# Mutating a nanobody against a bacterial Hpt domain

Target, a bacterial Hpt domain-containing protein: MTGDGLSSPVDLSYLQEYTDGDTEMIASLLDVFRETVSESLEVLKSAIQDPSMASWKSAAHKLKGAAGYVGATHMKALCDTAQNMDEGTLEEKQARFNEILYSYERVTLFLKERKL

Starting nanobody, numbered sequentially along its chain: QVQLVESGGALVQPGGSLRLSCAASGFTFDPFLVRWYRQAPGKEREWVAGMVPRTGLTSYEDSVKGRFTISRDDARNTVYLQMNSLKPEDTAVYYCNVLSDTEYWGQGTQVTVSS

Predicted starting complex, target first:
């Protein structure tokens, strides 16, 4: 089951449980999440043209970690797929990047709607 | 492969100090939440301290505030728990924990505070 049609793009209960409900820590982690994703998406996008998979895998790993701790399980799964690519055509990498970008846009909208 | 390895646990007298280390491989601690937990014999694992490395935000369980300090060394990809004014109640196995794509745990390091 994908996370976007039948469930929230973010499950904040992971963050709430992990931080023991500490609002300041939650806000800090969400700020770090947005910063990390923004930086890593730029790297992932640049890596599409790079025949070496090193930058691609590194960026995908950071994206997966960030998506994981905010409870964005669908985004995390897409990042995991990208991280596990041992090779990829430009078209394959572009498709993986677009999926991740779209999933992040859904997460961003969800957070904005909740004033987070 | 993500691995966390704790070290620095020892037998110390009450009032003594120890510095625990948690070394990471397969990822960097920034930006992930890092926590220390401890488990005394026959008890459930309990949270001790946490840190958001990028912002430097820290949080501590009440019984350790002022005695324990969590810090990091980016060059060594290591997080530390400085434990001062140790009490017999601090006797436990101490675990490093990181929340990334999932929760990762180290194997633990034994701290024993005994006269």
């Amino acid at each position: 089951m994908t996370g976007d049609g039948l469930s929230s793009p973010v499950d904040l209960s992971y963050l709430q449980e992990y931080t023991d409900g500490d609002t300041e820590m939650i806000a800090s982690l969400l700020d770090v999440f947005r910063e990390t994703v923004s930086e890593s998406l730029e790297v992932l996008k640049s890596a599409i043209q790079d025949p070496s998979m090193a930058s691609w895998k590194s960026a995908a790993h950071k994206l997966k970690g960030a998506a994981g701790y905010v409870g964005a399980t669908h985004m995390k799964a897409l990042c995991d797929t990208a991280q596990n690519m041992d090779e990829g055509t430009l078209e394959e990498k572009q498709a993986r990047f677009n999926e991740i970008l779209y999933s992040y846009e859904r997460v961003t909208l969800f957070l904005k709607e909740r004033k987070l | 492969q993500v691995q966390l390895v704790e070290s620095g646990g020892a037998l110390v007298q009450p009032g003594g100090s120890l510095r625990l280390s948690c070394a990471a491989s397969g990822f960097t601690f920034d930006p992930f939440l890092v926590r220390w937990y401890r488990q005394a014999p026959g008890k459930e694992r309990e949270w001790v301290a946490g840190m958001v490395p990028r912002t430097g935000l820290t949080s501590y369980e009440d019984s350790v505030k002022g005695r324990f300090t969590i810090s990091r060394d980016d060059a060594r990809n290591t997080v530390y728990l400085q434990m001062n004014s140790l009490k017999p109640e601090d006797t436990a196995v101490y675990y490093c924990n990181v929340l990334s794509d999932t929760e990762y745990w180290g194997q633990g390091t034994q701290v024993t505070v005994s006269s």

The site was largely helical. Target Tyr18, Met25, Leu29, Val32 and Tyr69 offered nonpolar surface to the binder's three CDR loops, while target Glu35, Glu39 and Lys64 formed salt bridges. All structures and changes in binding were computed, not measured. Each variant was made from, and compared with, the best design so far, called the reference.

## R35D, S59D and E103W

After R35D, S59D and E103W, predicted affinity was lower. Binder Arg35 in CDR1 had rested against target Tyr18, while binder Ser59 and Glu103 had only grazed the target. The variant had no reliable pose, and the three effects could not be separated.

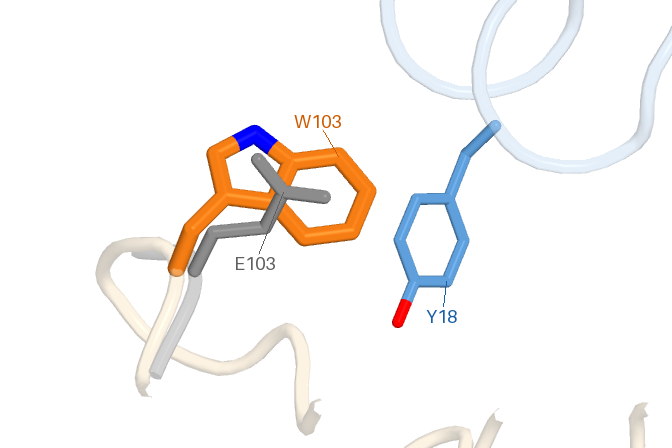
E103W near target Tyr18, laid onto the earlier pose, with the old side chain gray, the new one orange and target residues blue. Dashes in these pictures mark polar contacts in a single prediction; a bond that most other predictions lack is treated as absent in the text.

## N97G

With N97G, binding was expected to stay about level. Binder Asn97 in CDR3 had made no persistent target contact, although the variant's uncertain pose left its dispensability in doubt.

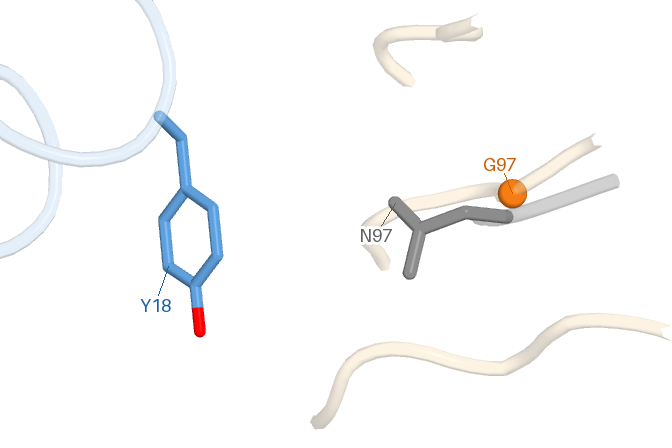
N97G and target Tyr18.

## G26L, L33K and L57F

The G26L, L33K and L57F variant's predicted affinity fell below the reference. Binder Gly26 had only brushed target His61, but binder Leu33 had lain against target Tyr18 and Leu29, where a charged lysine might be costly. Binder Leu57 had contacted target Glu24 and Met25. No dependable pose emerged, and no single mutation could be blamed.

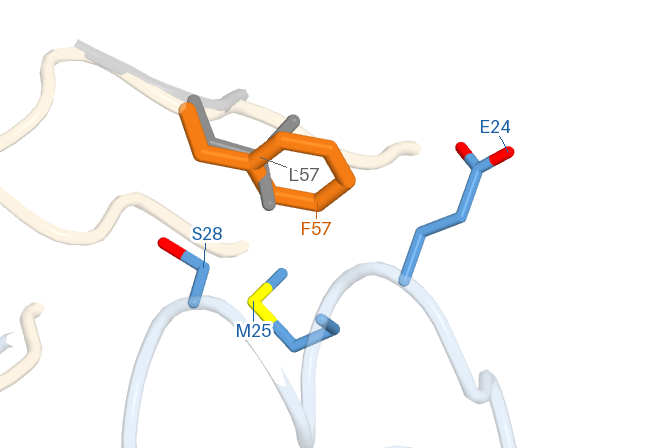
L57F with target Glu24, Met25 and Ser28.

## L33I

After L33I, predicted affinity was about the same. The isoleucine in CDR1 kept contact with target Leu29 but lost Tyr18, suggesting some tolerance for nonpolar side chains of different shape.

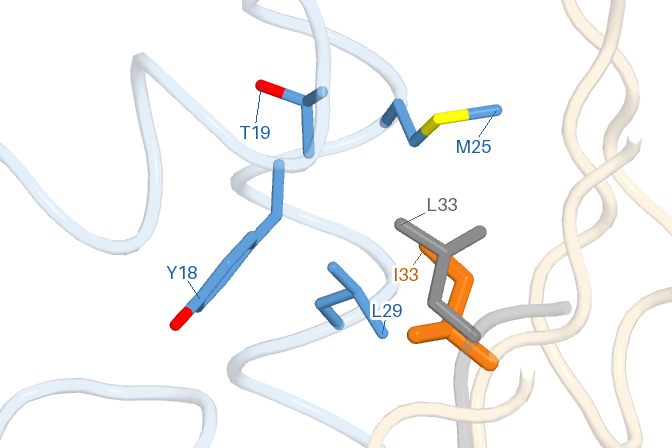
L33I with target Tyr18, Thr19, Met25 and Leu29.

## V52D

With V52D, binding was expected to decrease. Binder Val52 in CDR2 had nestled against target Met25 and Leu29. The variant's pose was uncertain, but a carboxylate would plausibly shed water there without finding a polar partner.

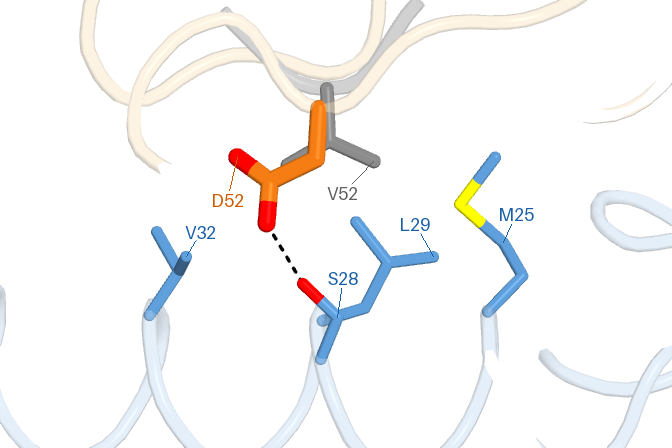
V52D with target Met25, Ser28, Leu29 and Val32.

## R35D

The R35D variant's affinity probably sank below the reference, according to the prediction. Aspartate reversed the charge and removed the long side chain that had reached target Tyr18. No reliable pose showed which mattered, but this mutation alone was enough to cause a decline.

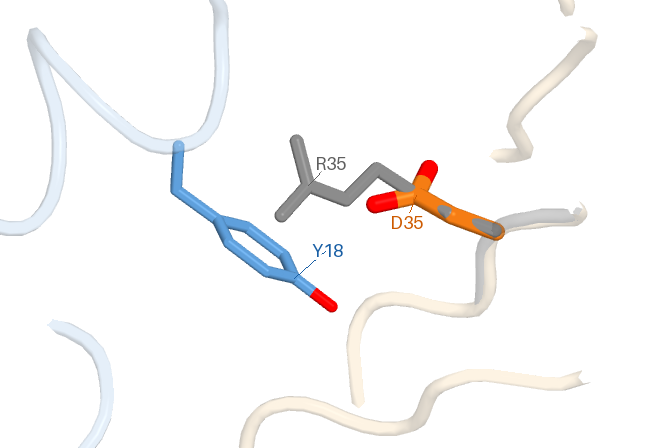
R35D near target Tyr18, laid onto the earlier pose.

## V52H

After V52H, predicted affinity was lower, and the pose was unresolved. Like aspartate, histidine put polar atoms where valine had met target Met25 and Leu29. Together, the two variants suggested a preference for a compact nonpolar residue.

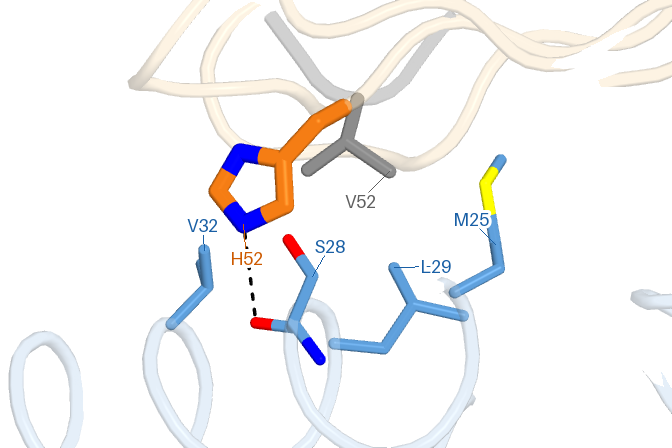
V52H with target Met25, Ser28, Leu29 and Val32.

## L57G

With L57G, binding was expected to weaken. Glycine removed the CDR2 side chain that had covered target Glu24 and Met25. Lost packing was a likely cause, though no trustworthy pose confirmed it.

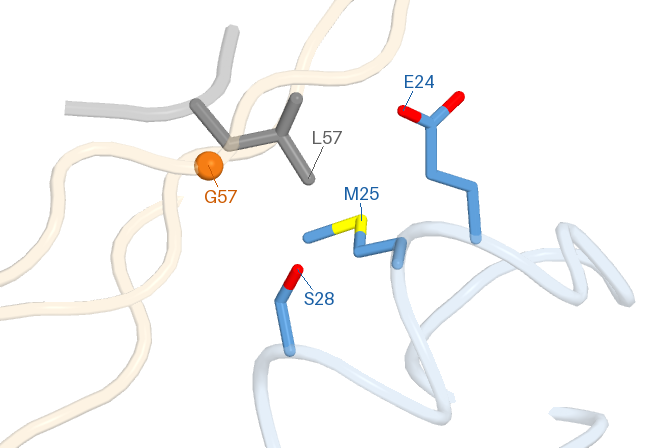
L57G with target Glu24, Met25 and Ser28.

## E103L

The E103L variant's predicted affinity stayed about level with the reference. Binder Glu103 in CDR3 had only skimmed target Tyr18, and leucine found no lasting contact. The starting design remained the reference.

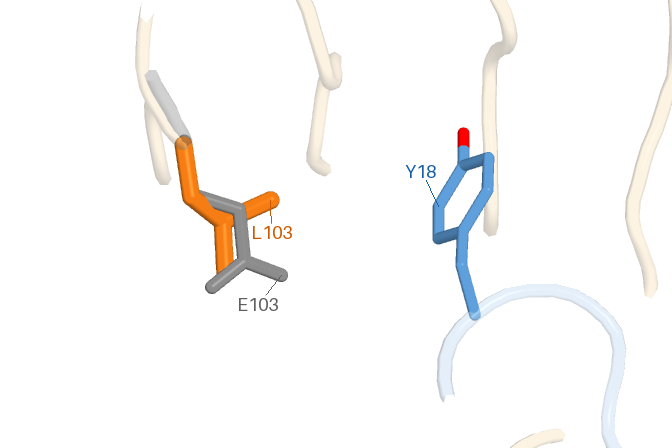
E103L and target Tyr18.

## L33P

After L33P, predicted affinity was far higher. Proline kept leucine's contacts with target Tyr18 and Leu29 and added Tyr69, while binder Pro53 replaced Arg54 against target Val32. Proline's ring suits aromatic neighbors and restricts the backbone, so it may have both improved the fit and steadied CDR1. This variant became the reference.

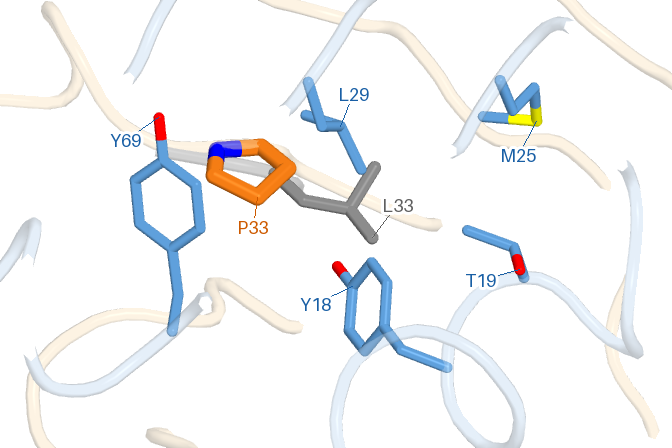
L33P with target Tyr18, Thr19, Met25, Leu29 and Tyr69.

## P31G

With P31G, binding was expected to decrease sharply. Binder Pro31 had sat against target Thr36, whereas glycine merely grazed Tyr69. Hydrogen bonds to target Tyr18 rearranged, and binder Arg54 gained contacts with target Val32 and Thr36. These apparently could not offset lost packing and a more flexible CDR1.

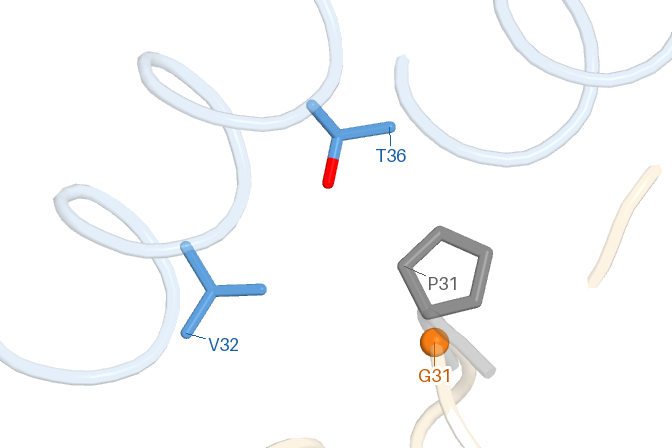
P31G with target Val32 and Thr36.

## N97V, S100N and D101Q

The N97V, S100N and D101Q variant's predicted affinity dropped far below the reference. Two CDR3 hydrogen bonds disappeared: binder Asn97 to target Tyr18, and the backbone bond from binder Ser100 to target Tyr69. Binder Gln101 kept aspartate's contacts with target Lys64 and Lys76 and added a hydrogen bond to His61, but lacked a charge to complement the lysines. Any of these changes could have contributed.

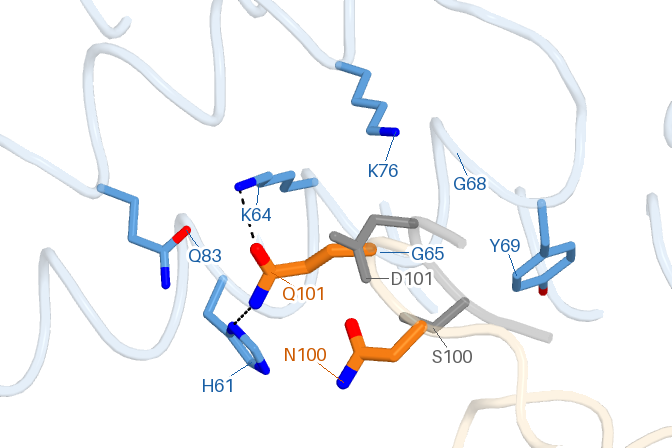
D101Q and S100N with target His61, Lys64, Gly65, Gly68, Tyr69, Lys76 and Gln83.

## R35N, P53F and S100R

After R35N, P53F and S100R, predicted affinity was far lower. All three binder positions had engaged the target: Arg35 at the ring and backbone of Tyr18, Pro53 at Val32, and Ser100 at the backbone of Tyr69. Without a credible pose or separate variants, the cause remained open.

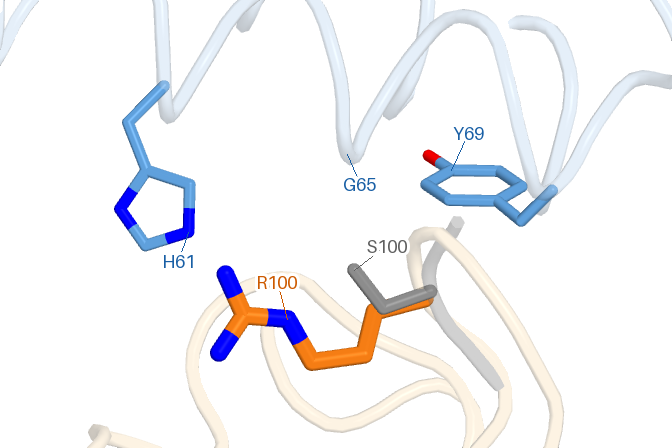
S100R with target His61, Gly65 and Tyr69.

## L99Q

With L99Q, binding was expected to decrease. Glutamine in CDR3 kept leucine's contacts with target Tyr18 and Tyr69, adding Gly68 and a backbone-mediated hydrogen bond to Tyr18. However, binder Arg35 and Asn97 lost their hydrogen bonds to that tyrosine, and binder Pro53 left target Val32. Despite new contacts elsewhere, a polar amide seemed less suited to the two aromatic rings.

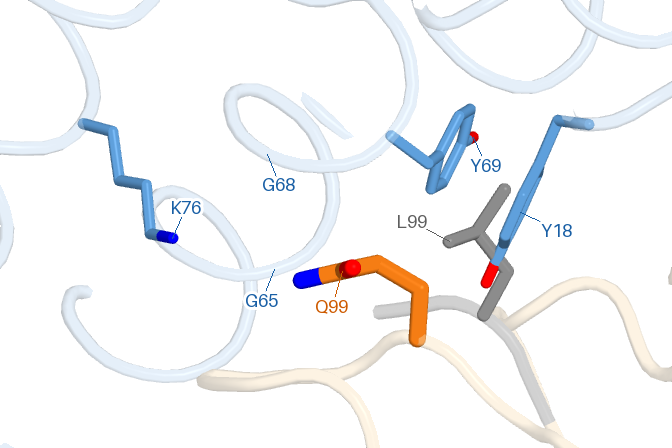
L99Q with target Tyr18, Gly65, Gly68, Tyr69 and Lys76.

## G50R

The G50R variant's predicted affinity rose above the reference. Binder Gly50 in CDR2 had scarcely reached target Met25. Arginine lay along target Thr19 and Met25, hydrogen-bonded to the backbone of Tyr18 and Thr19, and formed a salt bridge with Asp20. Binder Val34 gained a backbone hydrogen bond to target Tyr18, while Arg35 and Asn97 lost their bonds to it. Filling the space with a complementary charge probably outweighed those losses, and G50R joined L33P in the reference.

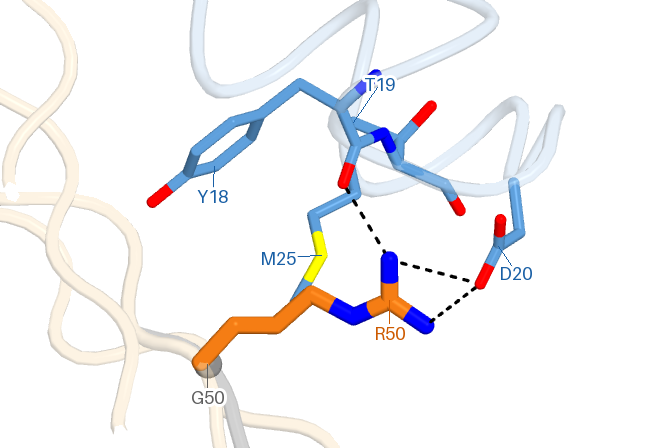
G50R with target Tyr18, Thr19, Asp20 and Met25.

## F29D

After F29D, predicted affinity was far lower. Binder Phe29 had made no stable target contact, and aspartate only brushed target Lys62. Yet CDR1 contacts shifted: binder Thr28 and Asp30 gained packing, while Pro31 lost target Thr36 and Lys62, and Phe32 lost target Gly65. Phenylalanine here commonly anchors the loop in the nanobody's core, suggesting an indirect effect.

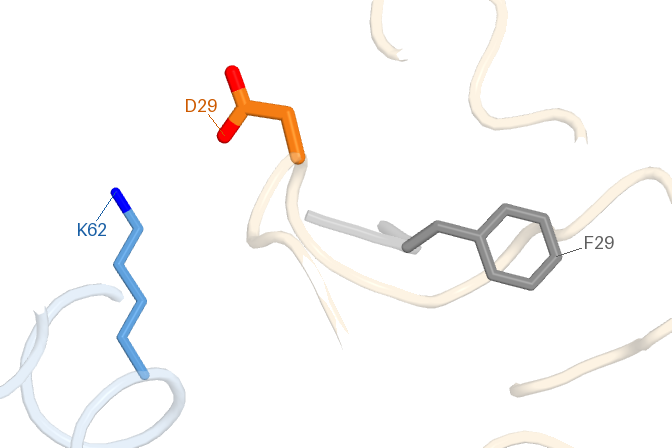
F29D near target Lys62, with the old binder laid onto the new pose.

## P33L

With P33L, binding was expected to weaken. The restored leucine touched only target Leu29, giving up proline's packing with Tyr18 and Tyr69 and its backbone hydrogen bond to Tyr18. Binder Val34 and Arg35 also lost contact with target Tyr18. Proline thus appeared to support its neighbors, and it was retained.

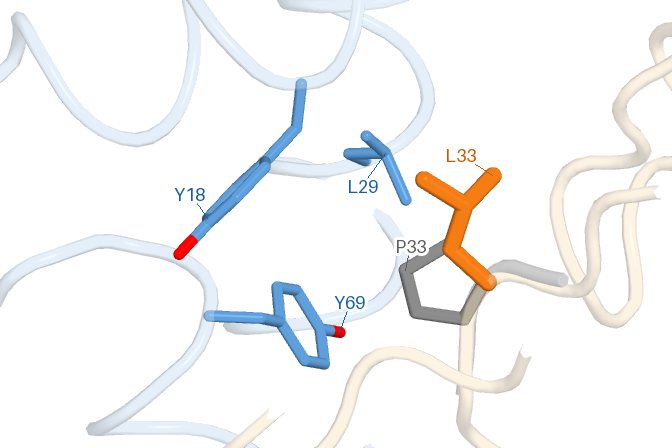
P33L with target Tyr18, Leu29 and Tyr69.

## D30T

The D30T variant's predicted affinity sank far below the reference. Binder Asp30 had only just reached target Lys62; threonine made no lasting contact, and neighboring Pro31 lost that lysine too. Weaker electrostatic attraction or an altered loop was possible, but the contacts did not explain so large a drop.

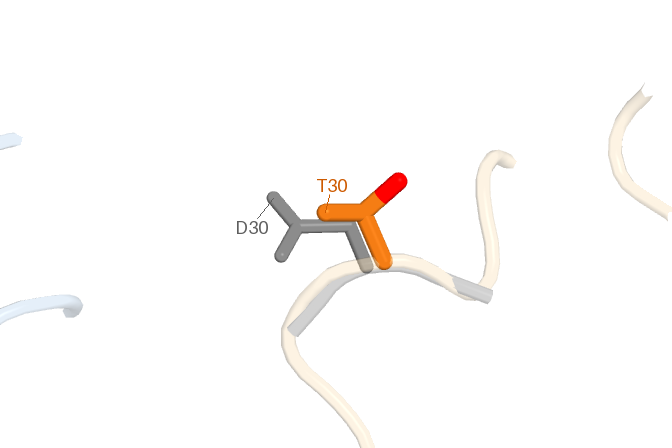
D30T, with no target residue close enough to be drawn.

## P33L, L57M and L99V

After P33L, L57M and L99V, predicted affinity was higher. Binder Leu33 again touched only target Leu29, and Val34 and Arg35 again lost target Tyr18. Binder Met57 kept target Glu24 and Met25 and also reached Ser28. Binder Val99 preserved contact with both target tyrosines, and Glu103 settled against Tyr18. Since P33L alone had been unfavorable, the gain presumably came from the other mutations or from the combination. All three were carried forward.

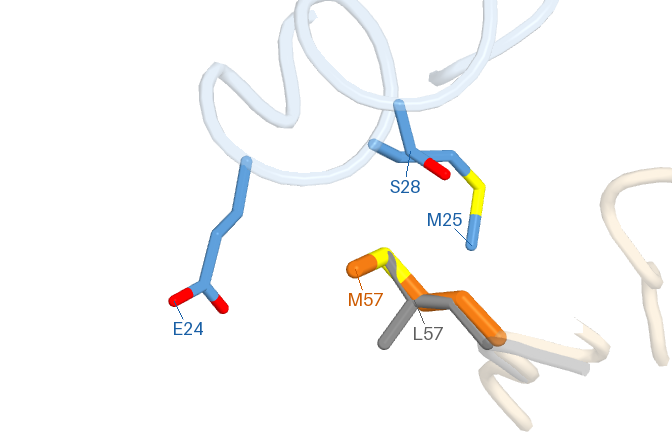
L57M with target Glu24, Met25 and Ser28.

## The final design

This last variant was the best overall, with a confidently modelled interface and far higher predicted affinity than the start. Position 33 having returned to leucine, its net mutations were G50R, L57M and L99V.

Final nanobody: QVQLVESGGALVQPGGSLRLSCAASGFTFDPFLVRWYRQAPGKEREWVARMVPRTGMTSYEDSVKGRFTISRDDARNTVYLQMNSLKPEDTAVYYCNVVSDTEYWGQGTQVTVSS

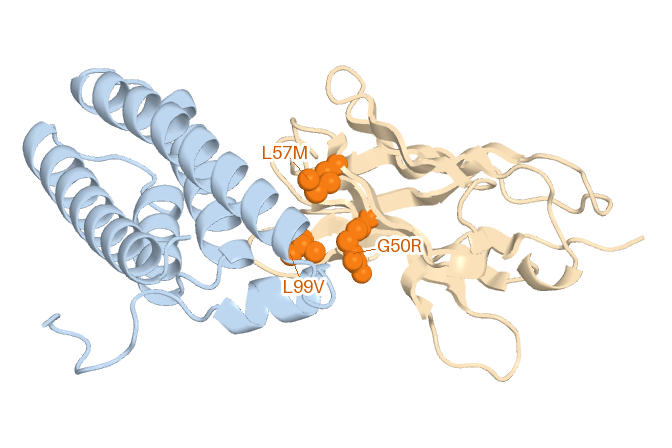
The final complex, with the target pale blue, the binder pale orange and side chains that differ from the start as orange spheres.

## What the target wanted from a binder

The predictions favored nonpolar side chains over the target's hydrophobic surface: compact valine at binder position 52 against Met25 and Leu29, leucine or methionine at 57 against Met25, and leucine or valine at 99 against Tyr18 and Tyr69. At 33, proline outperformed leucine in both direct comparisons, although leucine served in the best combination.

Around this patch, they favored arginine at 50, paired with target Asp20 and the neighboring backbone. The final model also retained binder Arg54 against target Glu35 and Glu39, binder Asp101 against target Lys64, and hydrogen bonds from binder Thr55 and Ser100 to target Ser28 and Tyr69, respectively, though none of these was tested alone.

The predictions argued against polar residues at 52 and 99, glycine at 31 or 57, and aspartate at 35. They also favored keeping binder Phe29 and Asp30, whose replacement was costly despite little or no direct contact with the target.